# Designing a minibinder against endochitinase At2g43610

A binder must pay for every polar group it pulls away from water. This site on endochitinase At2g43610 mixes exposed aromatic rings with amides and charges of both signs, so the problem is to cover the rings while accommodating their polar neighbours.

Target sequence: MASSSDVNRALEACGYSSVGGDLAGIIASGVNRATGSDRNEAAMFTAQLIHESGGFQFREEQGGANQHYTPYHGRGFIQLTHDYNYRDASQDLYGDKRLMSDPGLVSRDARTSMDVSVWFWQKNVRDRGGPSQNNFGLTTKAINGGIESSSSHRSAVERYKHYRAIASAWGINNVAINQY

The starting binder has three helices and 67 residues: LSEEEKKKVEEMIRDFLKSLRGKGIELTPPMADFLWRQFRNLIKSLGIENPDEYEDLFYEKYEKELQ

In silico complex, binder last:
Amino acid sequence: MASSSDVNRALEACGYSSVGGDLAGIIASGVNRATGSDRNEAAMFTAQLIHESGGFQFREEQGGANQHYTPYHGRGFIQLTHDYNYRDASQDLYGDKRLMSDPGLVSRDARTSMDVSVWFWQKNVRDRGGPSQNNFGLTTKAINGGIESSSSHRSAVERYKHYRAIASAWGINNVAINQY
Amino acid sequence: LSEEEKKKVEEMIRDFLKSLRGKGIELTPPMADFLWRQFRNLIKSLGIENPDEYEDLFYEKYEKELQ
């Protein structure tokens, strides 16, 4: 199980400042909901969130209002994007359309930012082979493989550096590969 | 790639990074790729047709900003 301390150790291992205890608690709770007791999967998820959020400093895409997919531009720690993802997340999390009618909730509210990130991981990522094959690269492919077209793409390499740093800081012995 | 567009993008990079510091964001080496992706999409939306041509320029300017 991840702790608030584990979240801040992950941040520091990746070269980011620690976050406040309330935010670290929200993140740790969400990581545990997404990955259960699997610390290696927790490291993969935490690495992706750190990368997508600039160390949890960003919850909304810079210039998102200028994009053709606005108002459903990137929000939350996972950068939830597109109307169909907002619709499906809203339905699955709340049984209503609140994220469609108020998409800004995903960036304004840290708990909602994390809940959406957990939803996205469970819906779109964890069953695509990354955790089951011990292959971090398959989690990158599931998140952004259309842009980061192979594990040698500069961004895919940076995501893996974050995972490796966290795995080391958390004492993970069965370190995942980075292949796709 | 025109010298005029390159100068425009250089100014956009400077303004982007200055805005982030004005918001209290701590700019660090590991953020380079994250911020490049944010900046890339931003300038595409502002009319830069081939934003990837400026990736190395962004990294160069970012590295200088950290000094």

All structures and binding effects here come from computation, not experiment. Each trial applies one or more swaps to the working design, the best so far.

## Trial 1: F16N

The F16N variant is probably a weaker binder than the working design. In binder helix 1, Phe16 rests against target Gln62. With asparagine the complex cannot be modelled confidently, perhaps because a small amide cannot replace the ring's broad surface. Phe16 stays.

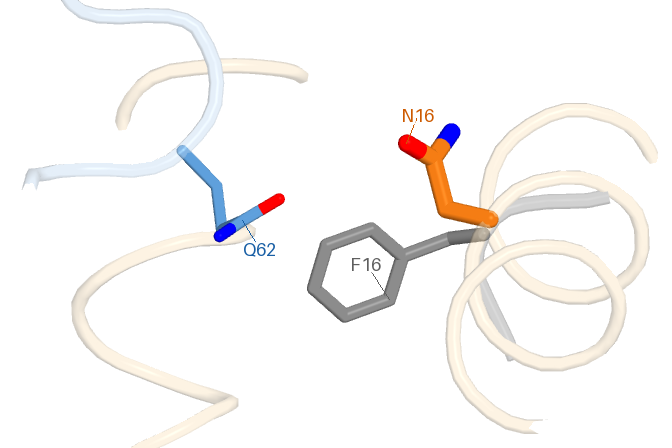
F16N beside target Gln62, with the old side chain gray, the new one orange and target residues blue. Dashes in these pictures mark polar contacts in a single prediction; only those that persist from model to model count as bonds in the text.

## Trial 2: Q38K+N41T

Q38K+N41T is predicted to weaken binding. In binder helix 2, Gln38 hydrogen-bonds to the backbone of target Gln62, and Asn41 makes a backbone hydrogen bond with target Gln67. The variant has no reliable placement, and either swap could be responsible. Both are dropped.

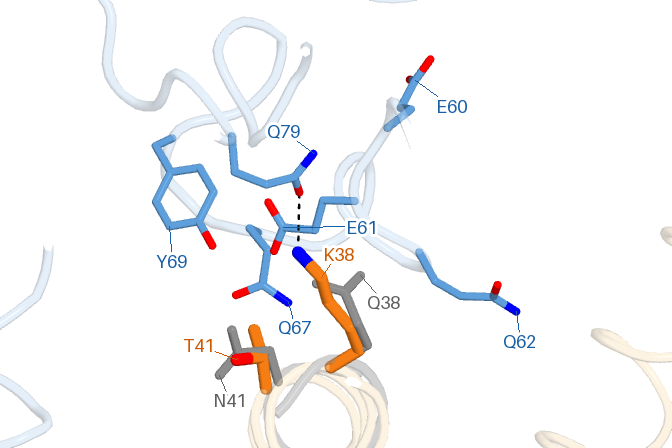
Q38K+N41T among target Glu61, Gln62 and Gln67.

## Trial 3: F34Y+N41L

Predicted binding after F34Y+N41L is worse than that of the working design. Binder Phe34, in helix 2, lies against target Glu52, Ser53, Gly54 and Phe58. An added hydroxyl may fit poorly there, or leucine may be a poor substitute for Asn41's amide. The variant's position is too uncertain to tell, and neither swap is kept.

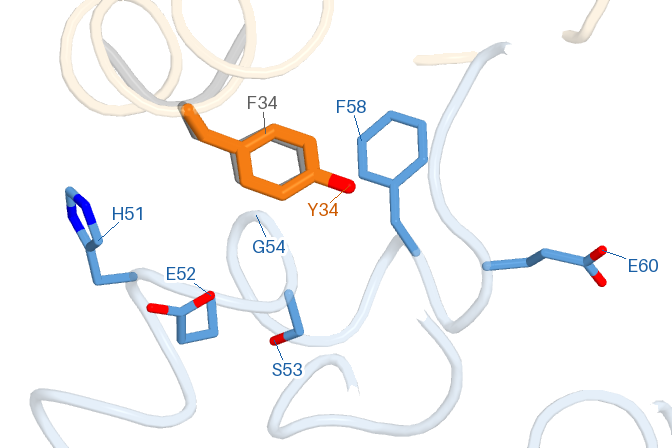
F34Y near target Glu52, Ser53, Gly54 and Phe58.

## Trial 4: K8E+E26K

The modelling suggests that K8E+E26K loosens binding. Binder Lys8, in helix 1, has no lasting target contact, while loop residue Glu26 hydrogen-bonds to target Ser17 and, through backbone, Gln57. These two charge reversals leave no dependable model of the complex and are discarded.

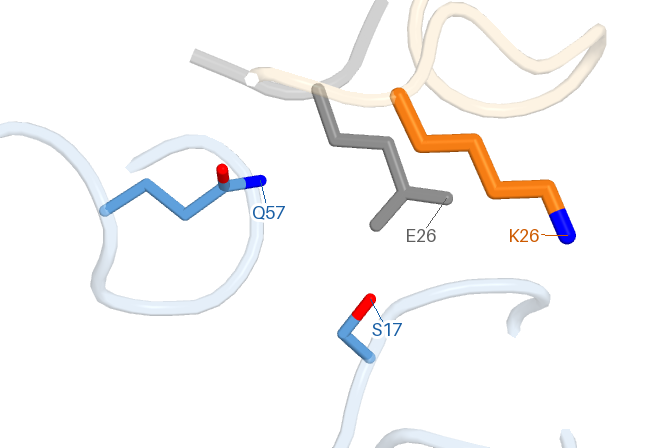
E26K beside target Ser17 and Gln57.

## Trial 5: E26K+M31L+D33V

The E26K+M31L+D33V variant is expected to perform on par with the working design, which stays unchanged. Binder Lys26 only grazes target Gln57. In helix 2, Leu31 retains methionine's contacts with target Tyr16 and Phe58 and adds Gly54. Val33 touches target Ser155 but loses aspartate's hydrogen bonds to it and His51. Either those bonds contribute little, or gains offset losses.

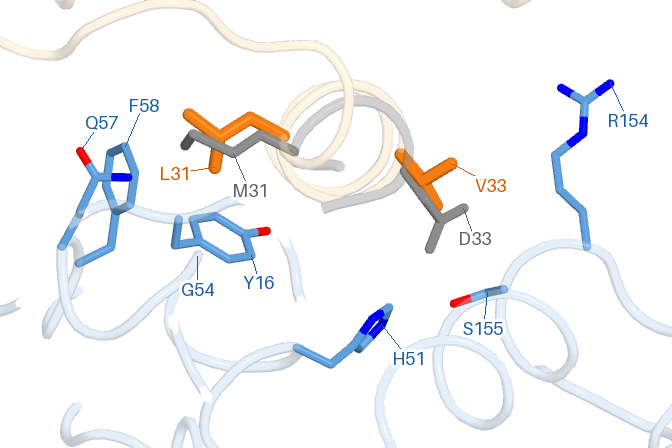
M31L+D33V with target Tyr16, His51, Gly54, Phe58 and Ser155.

## Trial 6: N41Y

The N41Y variant is probably the weaker binder. Tyrosine replaces the binder asparagine bonded to target Gln67, and no convincing complex emerges. This lone swap suggests that the position suits a small amide better than a bulky ring, so Asn41 remains.

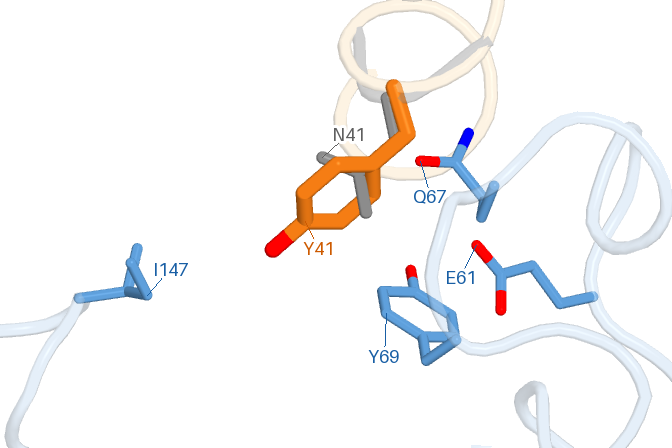
N41Y near target Glu61, Gln67, Tyr69 and Ile147.

## Trial 7: S45A

S45A is predicted to strengthen binding and enters the working design. Both serine and alanine at this spot in binder helix 2 touch target Asn66, so the contacts do not explain the gain. Alanine's greater preference for helices may help.

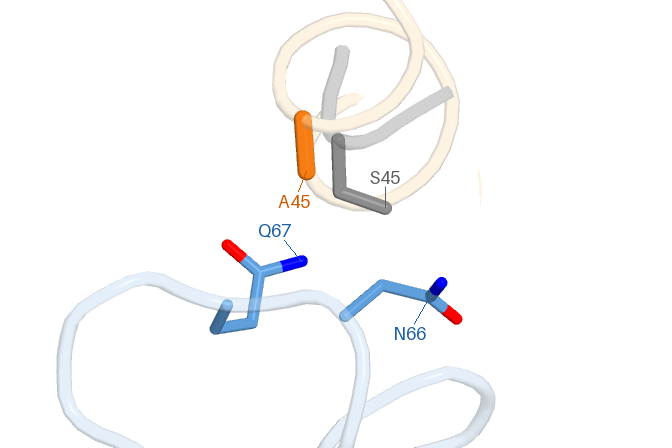
S45A beside target Asn66 and Gln67.

## Trial 8: L20H+I25E+M31I

Computed binding after L20H+I25E+M31I is far worse, and the swaps are dropped. Binder Leu20 in helix 1, Ile25 in the loop and Met31 all meet target Phe58. The variant cannot be placed with confidence. Surrounding that ring with polar or charged groups is plausibly costly, though the branched Ile31 could also contribute.

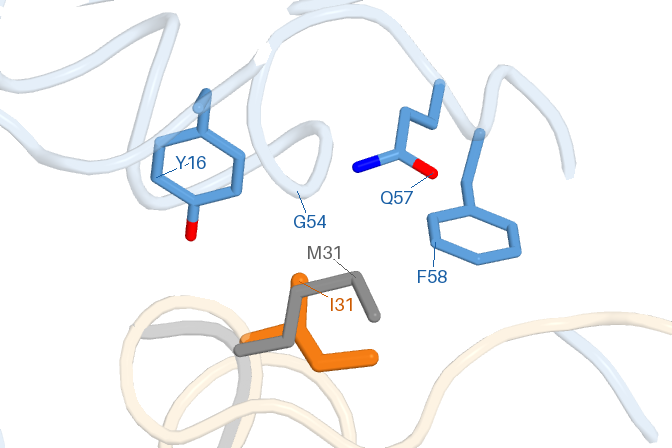
M31I near target Tyr16 and Phe58.

## Trial 9: L35N+E55W

The modelling suggests that L35N+E55W greatly loosens binding, so neither swap is kept. Binder Glu55, in helix 3, forms a salt bridge with target Arg154, which tryptophan cannot do. Leu35, in helix 2, only brushes target Phe58 but may support the binder's fold. With no trustworthy complex, these explanations stay unresolved.

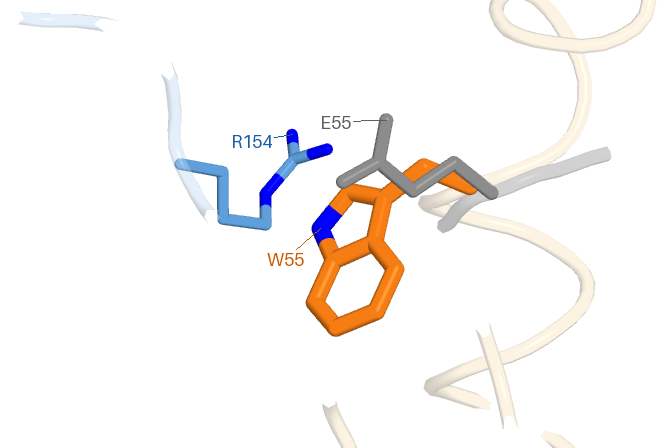
E55W beside target Arg154.

## Trial 10: D33Y+L42I

The D33Y+L42I variant is expected to perform far better than the working design. Binder Tyr33 gives up aspartate's hydrogen bonds and lies against target Arg154 and Glu158. A ring can cover their long side chains without placing another negative charge near the glutamate. Along helix 2, Ile42 meets target Gln62 and Gly63 where leucine met Asn66, and Ala45 loses Asn66 too. The swaps share the credit and both carry forward.

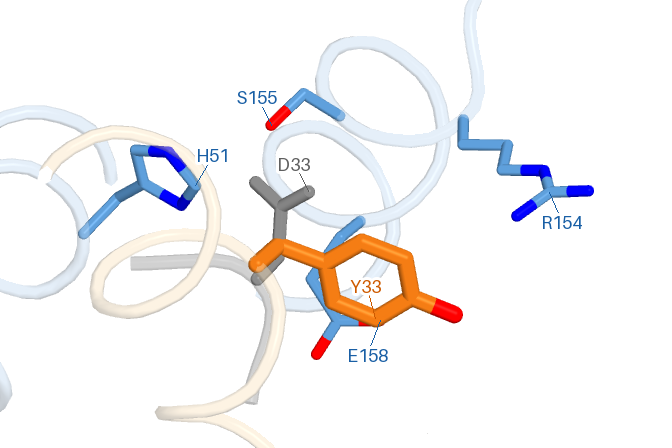
D33Y among target His51, Arg154, Ser155 and Glu158.

## Trial 11: E3P+M31L+Y59F

The E3P+M31L+Y59F variant is probably the stronger binder and becomes the working design. Binder position 3, in helix 1, stays clear of the target. Leu31 keeps target Tyr16 and trades Phe58 for Gly54, while Phe59 in helix 3 meets target Arg154 as tyrosine did. Target Gln62 gains contact with binder Gln38 but loses Phe16, Leu20 and Lys23. These shifts offer no clear cause for the gain.

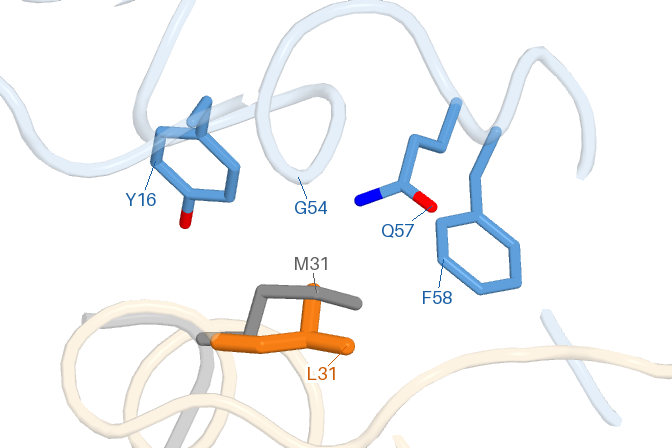
M31L with target Tyr16, Gly54 and Phe58.

## Trial 12: K23Q+K64Q

K23Q+K64Q is predicted to leave binding about as it is. Lysine and glutamine at position 23 of binder helix 1 both just skim target Gln62, and position 64 in helix 3 makes no lasting contact. Neither charge seems important here, and the swaps are not adopted.

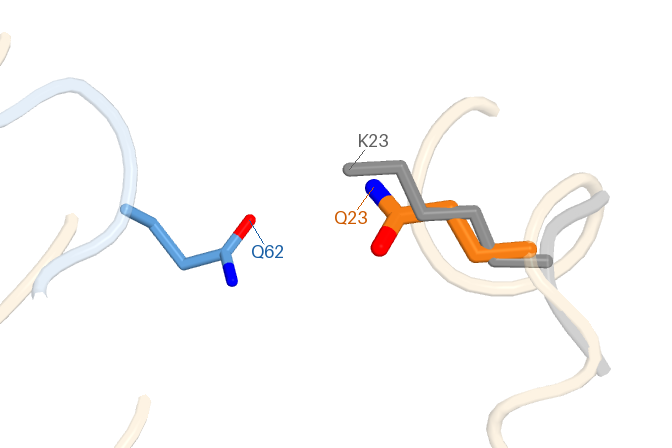
K23Q beside target Gln62.

## Trial 13: P30S+Y33D

Predicted binding after P30S+Y33D is far worse, so both swaps are rejected. In binder helix 2, Ser30 retains proline's contacts and adds a hydrogen bond to the backbone of target Gly15. Asp33 loses target Arg154 and sits against the like-charged Glu158. Binder Arg37 exchanges its salt bridge with target Glu52 for hydrogen bonds to His51. The added bonds apparently cannot offset the losses, which may include proline's rigidity.

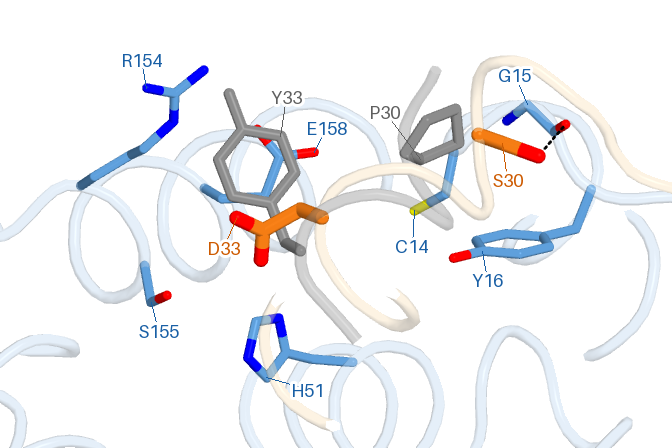
P30S+Y33D with target Gly15, Tyr16, Arg154 and Glu158.

## Trial 14: L20I+T28I+E49K

The modelled complex suggests that L20I+T28I+E49K tightens binding, and all three join the working design. Binder Ile20 settles against target Phe58 and Gln62, which leucine only grazed. Loop residue Ile28 reaches target Tyr16, where threonine had no lasting contact, while Lys49 in the next loop stays unengaged. Binder Pro30 loses target Gly15 and its backbone bond to Tyr16. Better nonpolar cover of the two rings is a plausible cause.

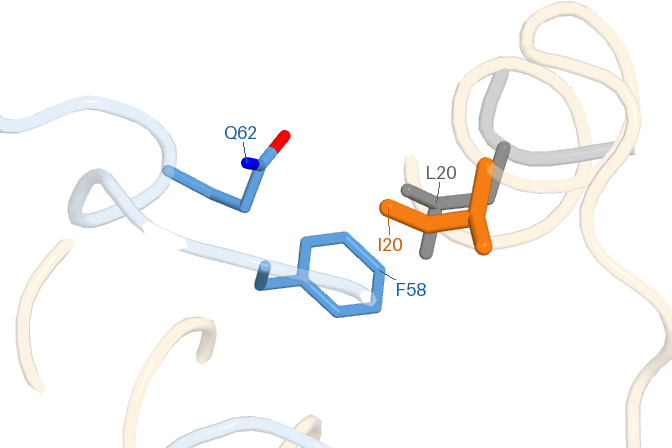
L20I beside target Phe58 and Gln62.

## Trial 15: R37K

The R37K variant is expected to perform on par with the working design. In binder helix 2, either residue pairs with target Glu52 and sits near the like-charged Arg159, suggesting that either cation serves. Binder Arg40 gains contact with target Ile147, while Glu55 loses its salt bridge to target Arg154. Arg37 stays.

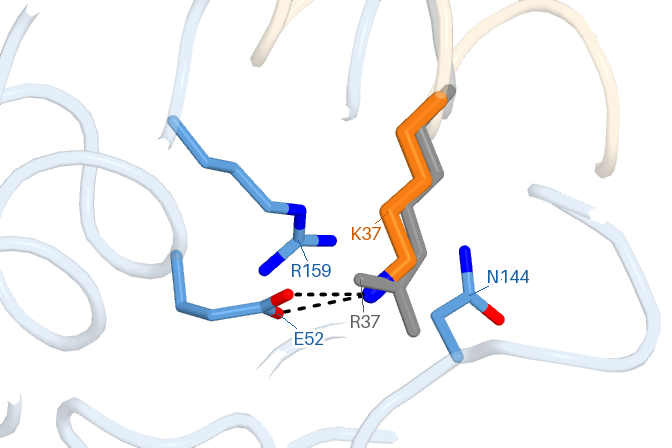
R37K among target Glu52, Asn144 and Arg159.

## Trial 16: I20L+L31M+Y33M

The I20L+L31M+Y33M variant is probably a much weaker binder and is discarded. Binder Leu20 keeps isoleucine's partners. Met31 trades target Gly54 for Phe58 and loses a backbone bond to Tyr16, while Pro30 regains one. Met33 touches target Arg154, Ser155 and Glu158. Contact changes hardly explain so large a drop. Flexible methionines may fit less snugly than leucine and tyrosine, but no swap is isolated.

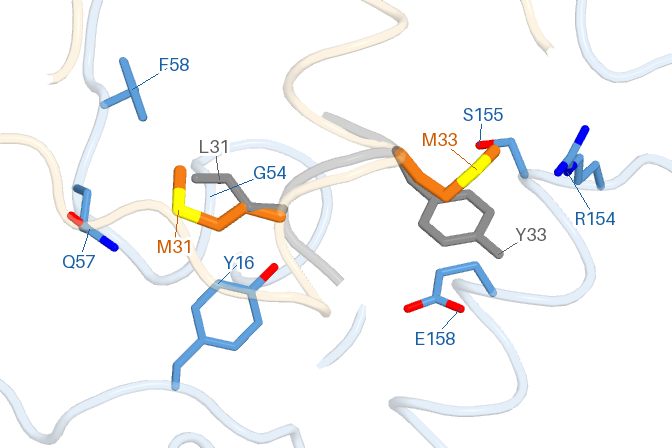
L31M+Y33M with target Tyr16, Phe58, Arg154 and Glu158.

## The final design

The best design comes from trial 14 and carries E3P+L20I+T28I+M31L+D33Y+L42I+S45A+E49K+Y59F. It is predicted to bind far better than the start, with a confidently modelled interface.

Final sequence: LSPEEKKKVEEMIRDFLKSIRGKGIELIPPLAYFLWRQFRNIIKALGIKNPDEYEDLFFEKYEKELQ

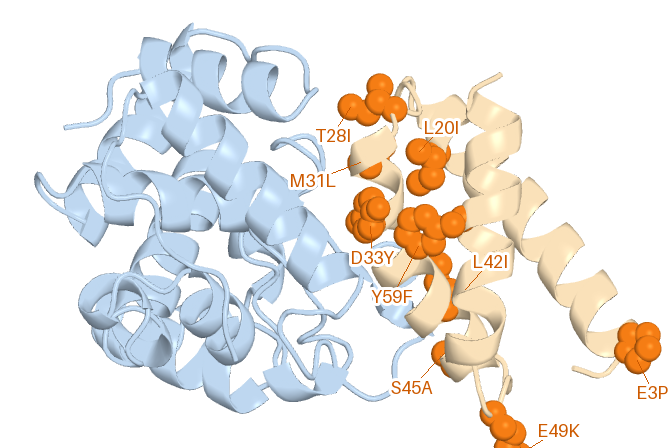
The final complex, with the target pale blue, the binder pale orange and side chains that differ from the start as orange spheres.

## What this target wants

The predictions favor nonpolar cover for the target's exposed rings: binder Ile20, Ile25 and Phe34 around Phe58, and Ile28, Pro30 and Leu31 around Tyr16. Along the target loop from Glu61 to Gln67, they favor binder Phe16 and Ile42 for packing and the amides Gln38 and Asn41 for hydrogen bonding. Alanine is preferred to serine at binder position 45.

On the charged side, the favored arrangement sets binder Tyr33 across target Arg154 and Glu158, with Glu55, Asp56 and Phe59 also engaging Arg154. Binder position 37 takes arginine or lysine opposite target Glu52.

The predictions argue against asparagine at binder position 16 and tyrosine at 41. Less certainly, because the swaps came in groups, they discourage polar side chains around target Phe58, loss of the acid at binder position 55, and aspartate or methionine in place of Tyr33.